# Reading a nanobody interface, mutation by mutation

Our starting design is a 124-residue nanobody, modelled against a transcriptional regulator protein from Hyphomicrobiales.

Target sequence: MEHCHVSPKLLDLYRDDKMTFEQLSAFTVSDDYERQEQVWNGLPSWDRHASWIKSSLLTDELPASKGE

Starting nanobody: DVQLVESGGGLVHPGGSLRLSCAASGRTSSLARMGWFRQAPGKDREFVAAIDLSDGTTYYADSVQGRFTISRDNDKNSVYLQMNSLKPEDTAVYYCAAVRIIIRRRIIRFEYYWGRGTQVTVSS

Backbone model:
Amino acid sequence: MEHCHVSPKLLDLYRDDKMTFEQLSAFTVSDDYERQEQVWNGLPSWDRHASWIKSSLLTDELPASKGE
Amino acid sequence: DVQLVESGGGLVHPGGSLRLSCAASGRTSSLARMGWFRQAPGKDREFVAAIDLSDGTTYYADSVQGRFTISRDNDKNSVYLQMNSLKPEDTAVYYCAAVRIIIRRRIIRFEYYWGRGTQVTVSS
């Protein structure tokens, strides 16, 4: 049931031992497969801590400061 | 643009302490995380510690848990790494890093900024 909330592409990485269970579990906080894939692909391999995956997925789409 | 400048590195005996500082300047208002990575000769860069700038939550690699403490000073746009009980295996160049999260039209991107590094040497 809960694994149905993770993109099939990310599930393939887990099956290929390219992702830990902790990392996979972090993705289940969102059911947005496109966002899940964007987060994985956007974080370099040395910066894919499960808690940061989770917090990145929970970050709202609302714009950041326009001062950028 | 964000510029990161590290300081506080040096030579210390095993069991000693050092405090690293990283000052951020430029477009700092939307940074999501700041932290420290290190690279020893012949090894890959590895995560050391980080702090979430929105809520202050801290994160540590297992190898430094209990010995290193990351903290921040919002007034100075700075983060600090207090390193206690230093061991020869802590010898490395320590890099400050900052991350900006950009979300636009359902596309998320991560922008990483790096300092030039500061050498820490732990030797008897």
């Amino acid at each position: 049931m809960e694994h149905c909330h993770v993109s099939p592409k990310l599930l393939d990485l887990y099956r290929d031992d390219k992702m830990t269970f902790e990392q996979l579990s972090a993705f289940t906080v969102s059911d947005d497969y496109e966002r899940q894939e964007q987060v994985w692909n956007g974080l370099p391999s040395w910066d894919r801590h499960a808690s940061w995956i989770k917090s990145s997925l929970l970050t709202d789409e609302l714009p950041a400061s326009k001062g950028e | 643009d964000v510029q990161l400048v590290e300081s506080g590195g040096g030579l210390v005996h095993p069991g000693g302490s050092l405090r690293l500082s990283c000052a951020a300047s430029g477009r700092t208002s939307s940074l999501a995380r700041m932290g420290w990575f290190r690279q020893a000769p012949g090894k890959d860069r590895e995560f050391v510690a980080a702090i979430d700038l929105s809520d202050g939550t801290t994160y540590y690699a297992d190898s430094v848990q209990g010995r290193f403490t990351i903290s921040r000073d919002n007034d100075k746009n700075s983060v600090y790494l207090q390193m206690n009980s230093l061991k020869p295996e802590d010898t490395a160049v320590y890099y400050c890093a900052a991350v900006r999260i950009i979300i636009r039209r359902r596309i998320i991107r991560f922008e990483y900024y790096w300092g030039r590094g500061t050498q820490v040497t732990v030797s008897s």

Residues are numbered sequentially along each chain, without an antibody numbering scheme. Every structure and outcome here is computed rather than measured, and may be mistaken.

Let's see how the binder sits. Its CDR3 loop lays I108 against target R35, Q38 and V39, F110 against V39, G42, L43 and S56, and Y112 against P44, W46 and D47. Binder framework residues F37, R45 and W114 gather around target W46, while binder R33, F47, A50 and Y59 meet target W52.

Each round mutates the best design so far, which we call the reference.

## 1. S54R

We begin in CDR2, where binder S54 makes no lasting contact with the target. After S54R, the binder is predicted to hold on more tightly. The arginine hydrogen-bonds to target S55 and T59, and binder V99 replaces F47 against target W52. Longer reach may help, though so may that rearrangement. We keep S54R.

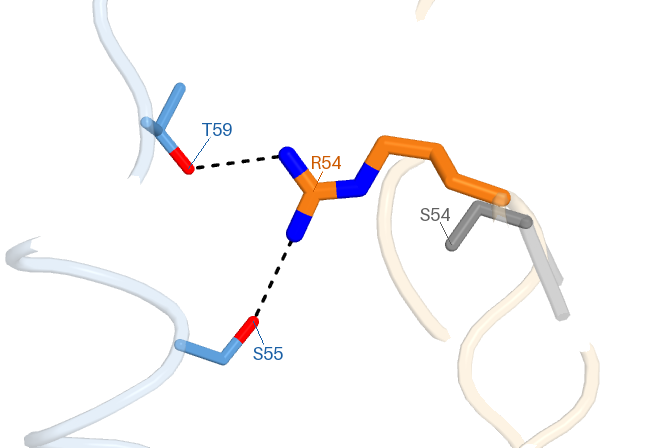
S54R beside target S55 and T59, with the old side chain gray, the new one orange and target residues blue. Only one of the repeated predictions is pictured each time, with dashes for its possible hydrogen bonds; some don't hold up in repeat predictions, and the text doesn't count them.

## 2. R33K

Binder R33, in CDR1, rests against target W52. The predicted outcome of R33K is no real change in binding. Lysine keeps that contact and forms a salt bridge with target D47. Both side chains are long and positive, which probably lets one stand in for the other. The reference stays.

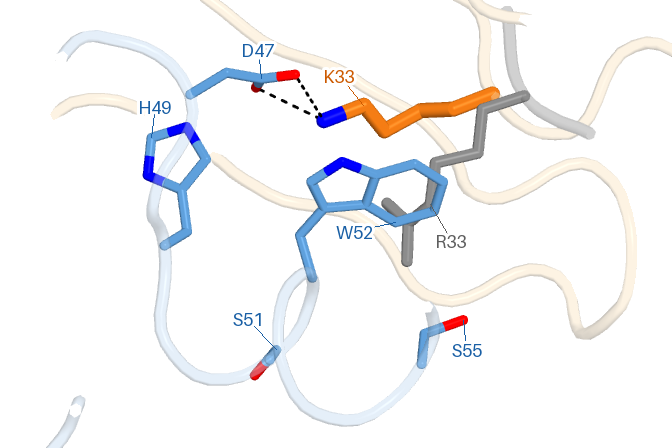
R33K with target D47 and W52.

## 3. S30F/I101N/I107T

Binder S30, in CDR1, has no stable contact. In CDR3, I101 lies against target S56 and T59, and I107 grazes Q38. Our verdict from the prediction: a large setback.

The pose shifts. F30 and N101 only brush target P63 and S56 respectively, while T107 settles against Q38. Binder R54 loses its bond to target S55, and V99 leaves target W52. Making position 101 polar may loosen the packing, but we cannot separate the three mutations, and we keep none.

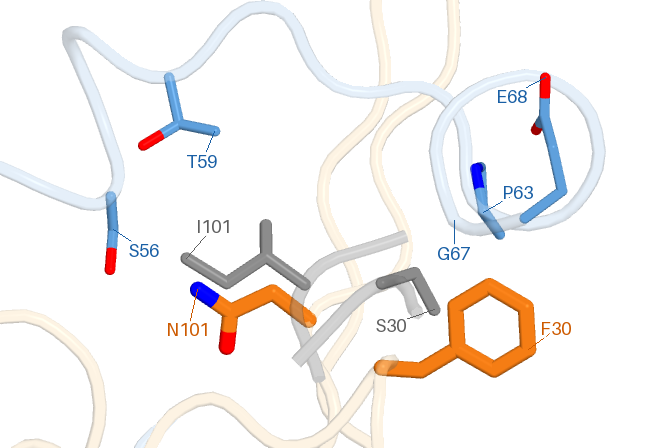
I101N and S30F with target S56, T59 and P63.

## 4. A50H

In the current reference, binder A50 in CDR2 has no persistent contact. If we apply A50H, binding is expected to go up. The histidine only just reaches target D47 and H49. It may fill some spare room, but such light contacts hardly explain the gain. A50H joins the reference.

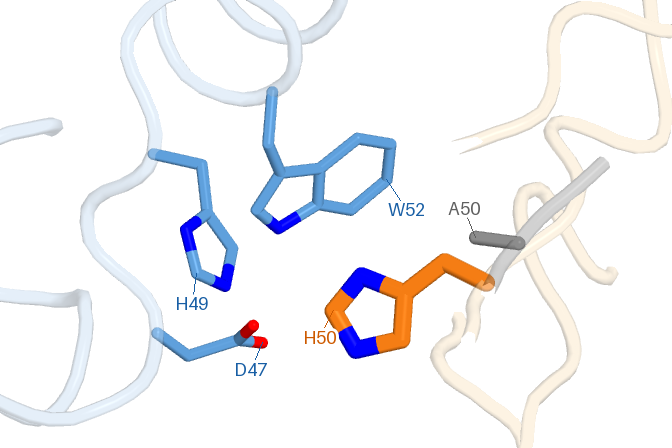
A50H with target D47, H49 and W52.

## 5. Y112H

Binder Y112, in CDR3, lies along target P44, W46 and D47 and hydrogen-bonds to D47. Computed binding strength for Y112H is lower than the reference's. Histidine preserves the hydrogen bond and the P44 and W46 contacts, but loses the packing against D47. The smaller, more polar ring probably covers this patch less well. Tyrosine stays.

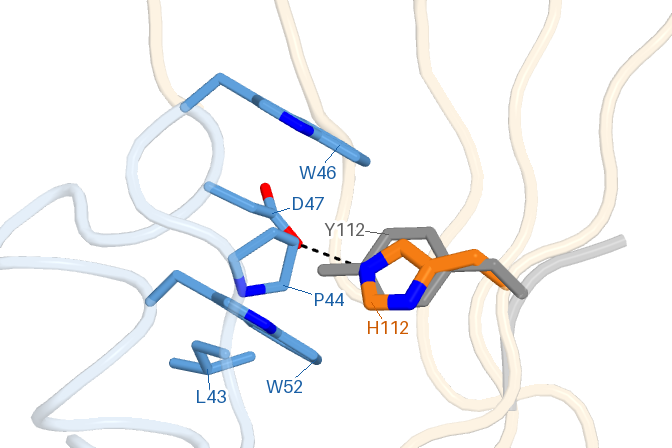
Y112H with target P44, W46 and D47.

## 6. R33H

By now, binder R33 both leans on target W52 and forms a salt bridge with D47. After R33H, the modelled grip is much looser. The W52 contact survives, but the salt bridge goes, and binder Y59 leaves target S51. Histidine is shorter and mostly uncharged, so it likely makes a poor partner for D47. We discard it.

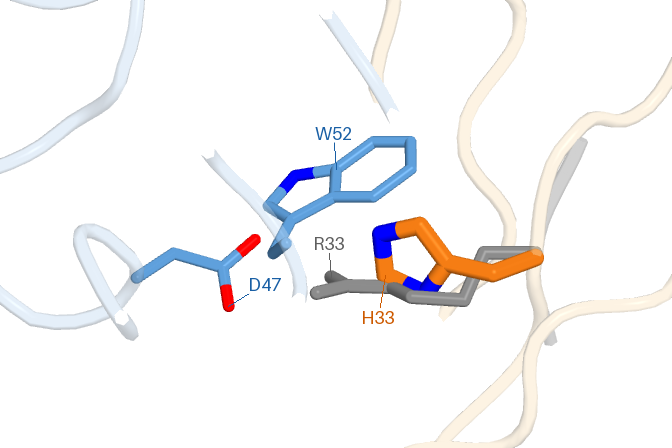
R33H with target D47 and W52.

## 7. H50R/I103N/F110M

Binder H50 brushes target D47 and H49. In CDR3, I103 contacts target T59 and D60, and F110 nestles among V39, G42, L43 and S56. The computed outcome is a large loss of binding.

The complex has no reliable predicted arrangement, so we cannot read new contacts. Removing the aromatic ring at 110 is one plausible cause, but any of the three could contribute. The reference stands.

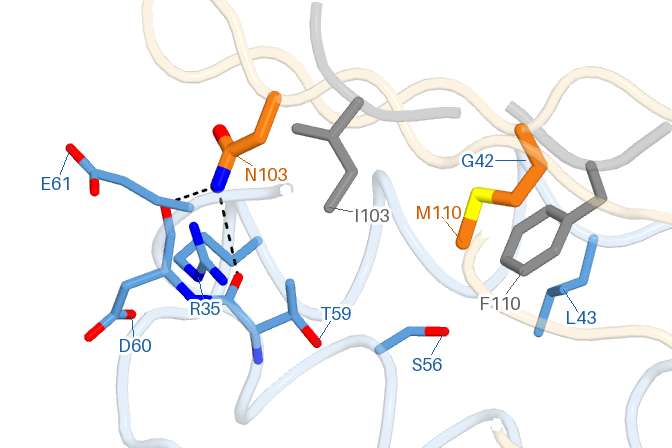
F110M and I103N with target G42, L43, S56, T59 and D60.

## 8. R33K/D52I/I103V

Binder R33 engages target D47 and W52, binder D52 in CDR2 hydrogen-bonds to target S55, and binder I103 touches target T59 and D60. In summary, the prediction is an improvement.

K33 keeps arginine's contacts, I52 sits against target W52 and S55, and V103 meets target E61. Binder H50 and Y112 gain hydrogen bonds to target S51 and W52 respectively. Replacing a charge with a hydrophobic group beside the tryptophan makes chemical sense, and R33K alone was neutral earlier, but no single mutation can claim the credit. All three go forward.

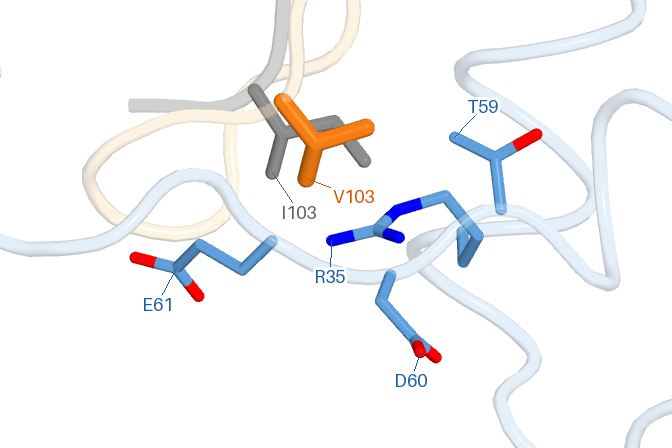
I103V with target T59, D60 and E61.

## 9. K33L/Y59S/R104I

Binder K33 pairs with target D47 and touches W52. Binder Y59, in CDR2, rests on target H49, and R104, in CDR3, skims target E61. With these three mutations, binding is expected to fall sharply.

L33 still touches target W52 but cannot form the salt bridge. S59 keeps the H49 contact and bonds to target S51, while I104 still skims E61. The lost salt bridge echoes R33H and is a likely contributor, though it is not isolated here. We keep the reference.

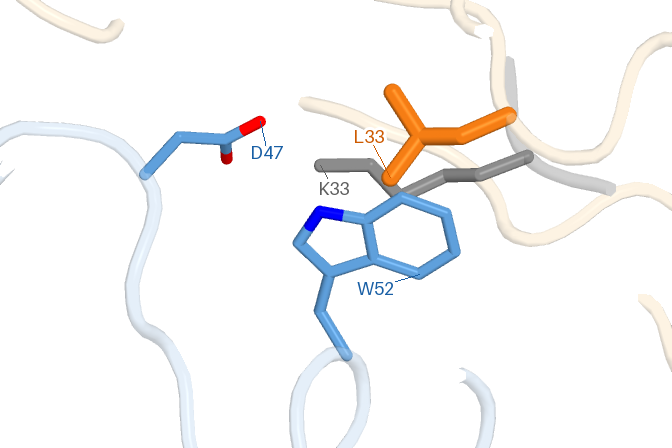
K33L with target D47 and W52.

## 10. A32Y/I52Y/R104E

Binder A32, in CDR1, and binder I52 both touch target W52, with I52 also meeting S55. Binder R104 lightly contacts target E61. Predicted binding strength for this variant is far below the reference's.

Both tyrosines retain the old contacts, and Y32 bonds to target T59. However, E104 has no lasting partner, and binder H50 loses its bond to target S51. Crowding around the tryptophan, or a negative charge near E61, could be responsible. None is retained.

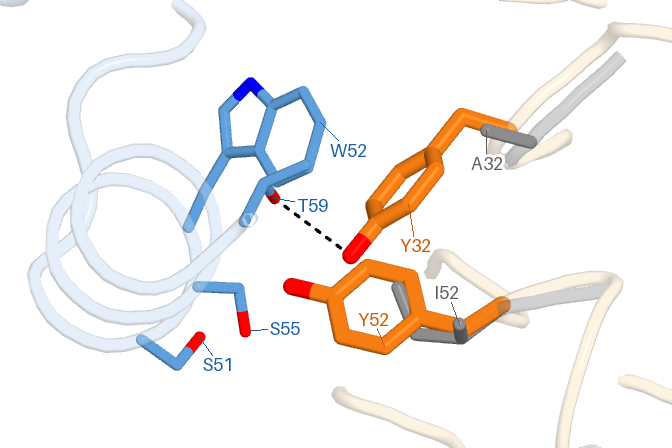
I52Y and A32Y with target S51, W52, S55 and T59, the old binder laid onto the new pose.

## 11. I101V

Binder I101 lies against target W52, S56 and T59. After I101V, the binder is predicted to hold on about as tightly as the reference. Valine loses S56 but keeps W52 and T59, and binder V103 now reaches T59 too. A slightly smaller hydrophobic group appears sufficient. We stay with isoleucine.

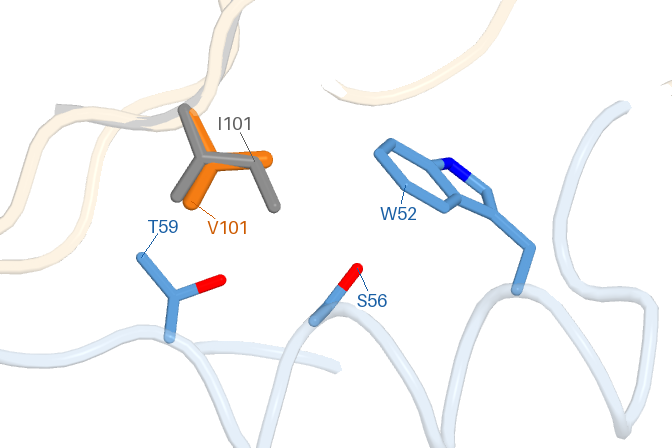
I101V with target W52, S56 and T59.

## 12. Y112E

Binder Y112 covers target P44, W46 and D47, and now hydrogen-bonds to both D47 and W52. The predicted outcome of Y112E is a severe loss of binding. No dependable pose emerges. Glutamate removes the ring and would bring a negative charge toward D47, and both changes probably hurt. Tyrosine remains.

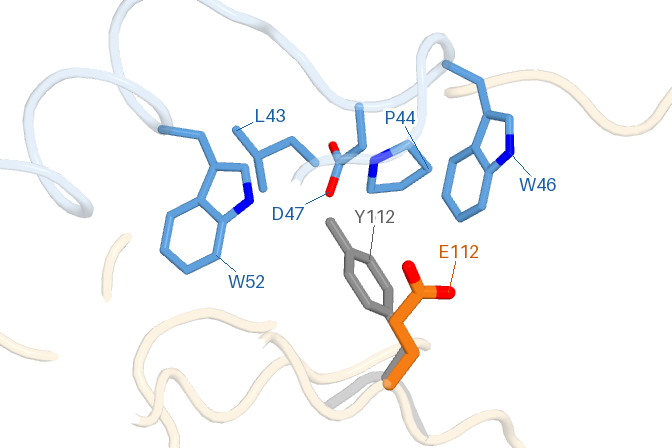
Y112E with target P44, W46, D47 and W52, the variant laid onto the earlier design's pose.

## 13. S30R

Back in CDR1, binder S30 still has no regular partner. The computed verdict on S30R: a neutral change. Arginine merely grazes target L62, and binder R106 gains a backbone hydrogen bond to target E61. Position 30 seems too peripheral for the longer side chain to add much. The reference is unchanged.

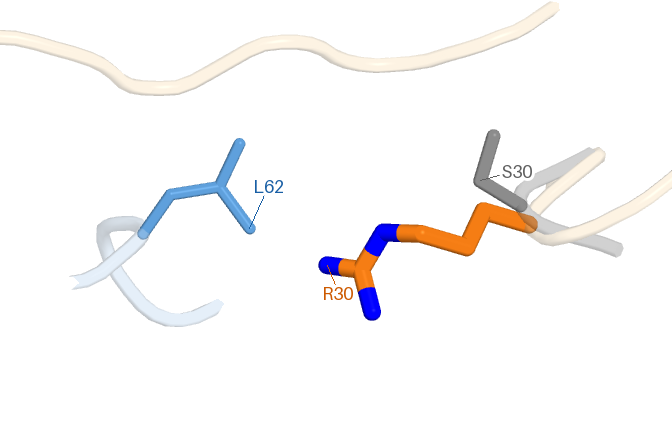
S30R with target L62.

## 14. H50N

Binder H50 hydrogen-bonds to target S51. If we apply H50N, binding is expected to go down. Asparagine bonds to target H49 instead, and binder R106 gains a salt bridge with target E34. The amide may fit awkwardly here, but the contacts offer no clear explanation. Histidine stays.

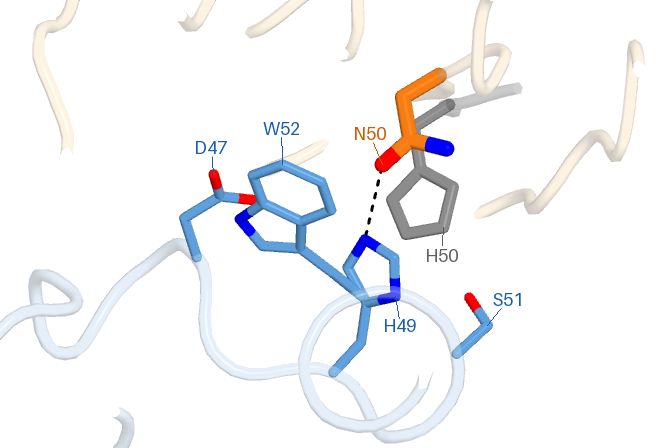
H50N with target H49 and S51.

## 15. H50N/R54Q/I107L

Binder H50 and R54 hydrogen-bond to target S51 and S55 respectively, while binder I107 skims target R35 and Q38. Modelled binding strength for this combination is much lower than the reference's.

N50 again turns to target H49, Q54 finds no stable partner, and L107 only brushes target Q38. The drop exceeds that for H50N alone, suggesting an added cost from one or both of the other mutations. We set all three aside.

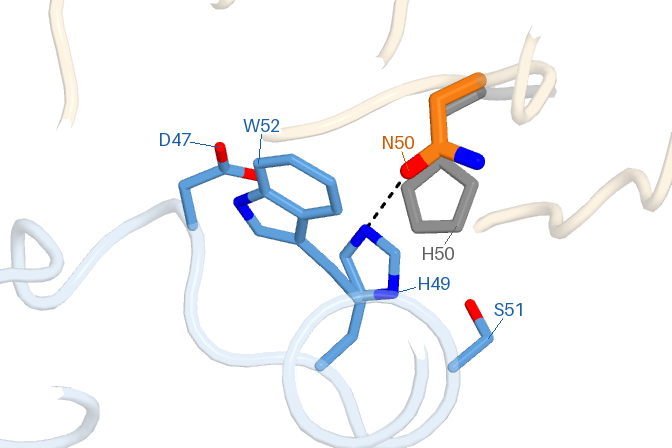
H50N in the triple variant, with target H49 and S51.

## 16. H50A

This mutation returns binder H50, bonded to target S51, to its starting alanine. After H50A, the predicted hold is about as tight as the reference's. Alanine makes no lasting contact, but binder I52 and Y59 now touch target S51.

Those neighbours may compensate, so histidine's advantage in round 4 seems to depend on its surroundings. It also suggests that asparagine's penalty involves more than the lost S51 bond. The reference keeps H50.

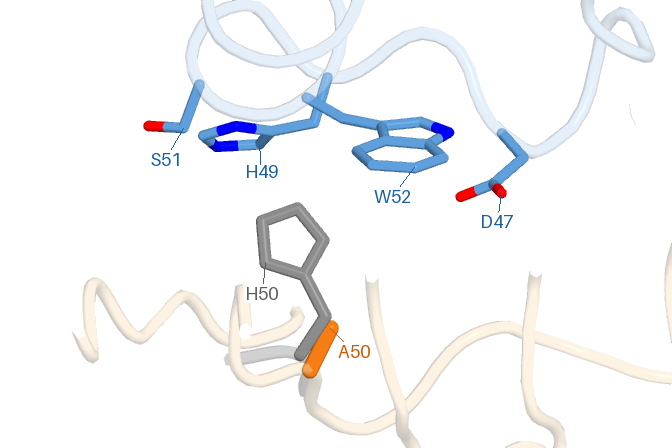
H50A with target H49, S51 and W52.

## 17. R54N

Binder R54 hydrogen-bonds to target S55. The computed outcome of R54N is essentially unchanged binding. Asparagine has no persistent contact, so that bond appears dispensable in this design, and we should be cautious about crediting it for the gain in round 1. We retain arginine.

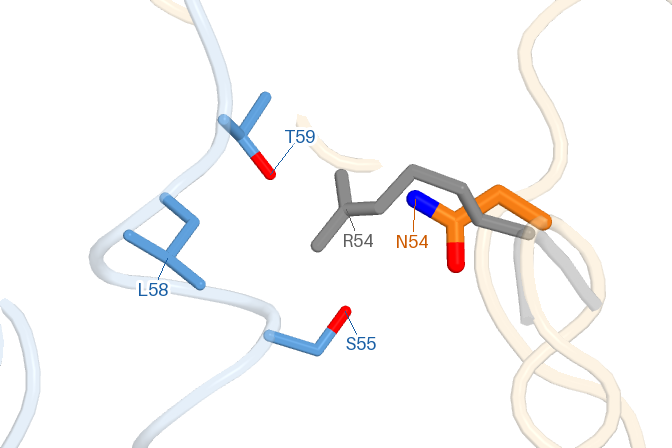
R54N with target S55, L58 and T59.

## 18. I108K

Binder I108, in CDR3, lies along the target helix at R35, Q38 and V39, with a backbone hydrogen bond to Q38. Summing up the prediction for I108K: a major setback.

The backbone bond persists, and lysine adds a bond to the backbone of target S56. But the packing disappears, and a positive charge now sits near target R35. Lost hydrophobic contact and repulsion probably outweigh the new bond. Isoleucine stays.

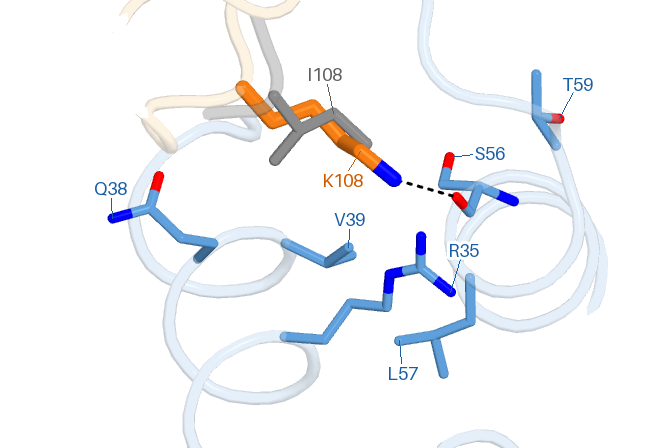
I108K with target R35, Q38, V39 and S56.

## 19. F110Q

Binder F110 sits among target V39, G42, L43, W52 and S56. If we apply F110Q, binding is expected to drop steeply. Glutamine keeps only the L43 contact, and binder I108 loses its packing against target Q38. A flexible, polar side chain apparently cannot fill this largely nonpolar hollow as the ring does. We keep phenylalanine.

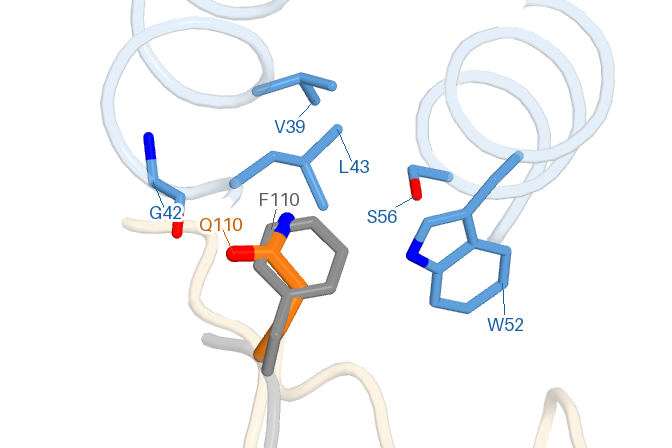
F110Q with target V39, G42, L43, W52 and S56.

## What this target wants

The best design is the one from round 8, carrying R33K/A50H/D52I/S54R/I103V. It is predicted to bind far better than the start, with a confidently modelled interface.

Final nanobody: DVQLVESGGGLVHPGGSLRLSCAASGRTSSLAKMGWFRQAPGKDREFVAHIILRDGTTYYADSVQGRFTISRDNDKNSVYLQMNSLKPEDTAVYYCAAVRIIVRRRIIRFEYYWGRGTQVTVSS

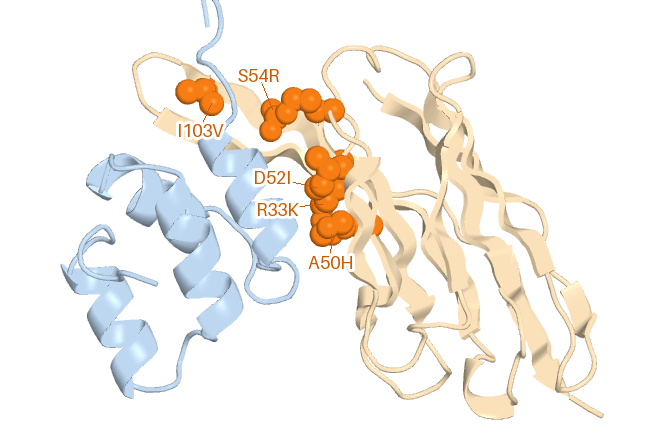
The final complex, with the target pale blue, the binder pale orange and side chains that differ from the start as orange spheres.

Above all, the predictions favor preserving three CDR3 side chains: hydrophobic I108 along target R35, Q38 and V39, aromatic F110 in the hollow by V39, L43 and W52, and Y112 across P44, W46 and D47. Binder F37 and W114 also flank target W46, though neither was varied.

At binder position 33, they favor a long, positive side chain, lysine or arginine, that can reach target D47. Around target W52 they favor modest hydrophobic groups: isoleucine or valine at binder 101 and, less certainly, isoleucine at binder 52. There is more freedom at binder 30, at 54, where asparagine matches arginine, and at 50, where histidine or alanine serves in the final design but asparagine does not.

The predictions argue against polar or charged replacements at binder 108, 110 and 112, especially a positive charge near target R35 or a negative one near D47, and against removing the charge at binder 33. On this target, they favor keeping the core packing over trading it for an extra hydrogen bond.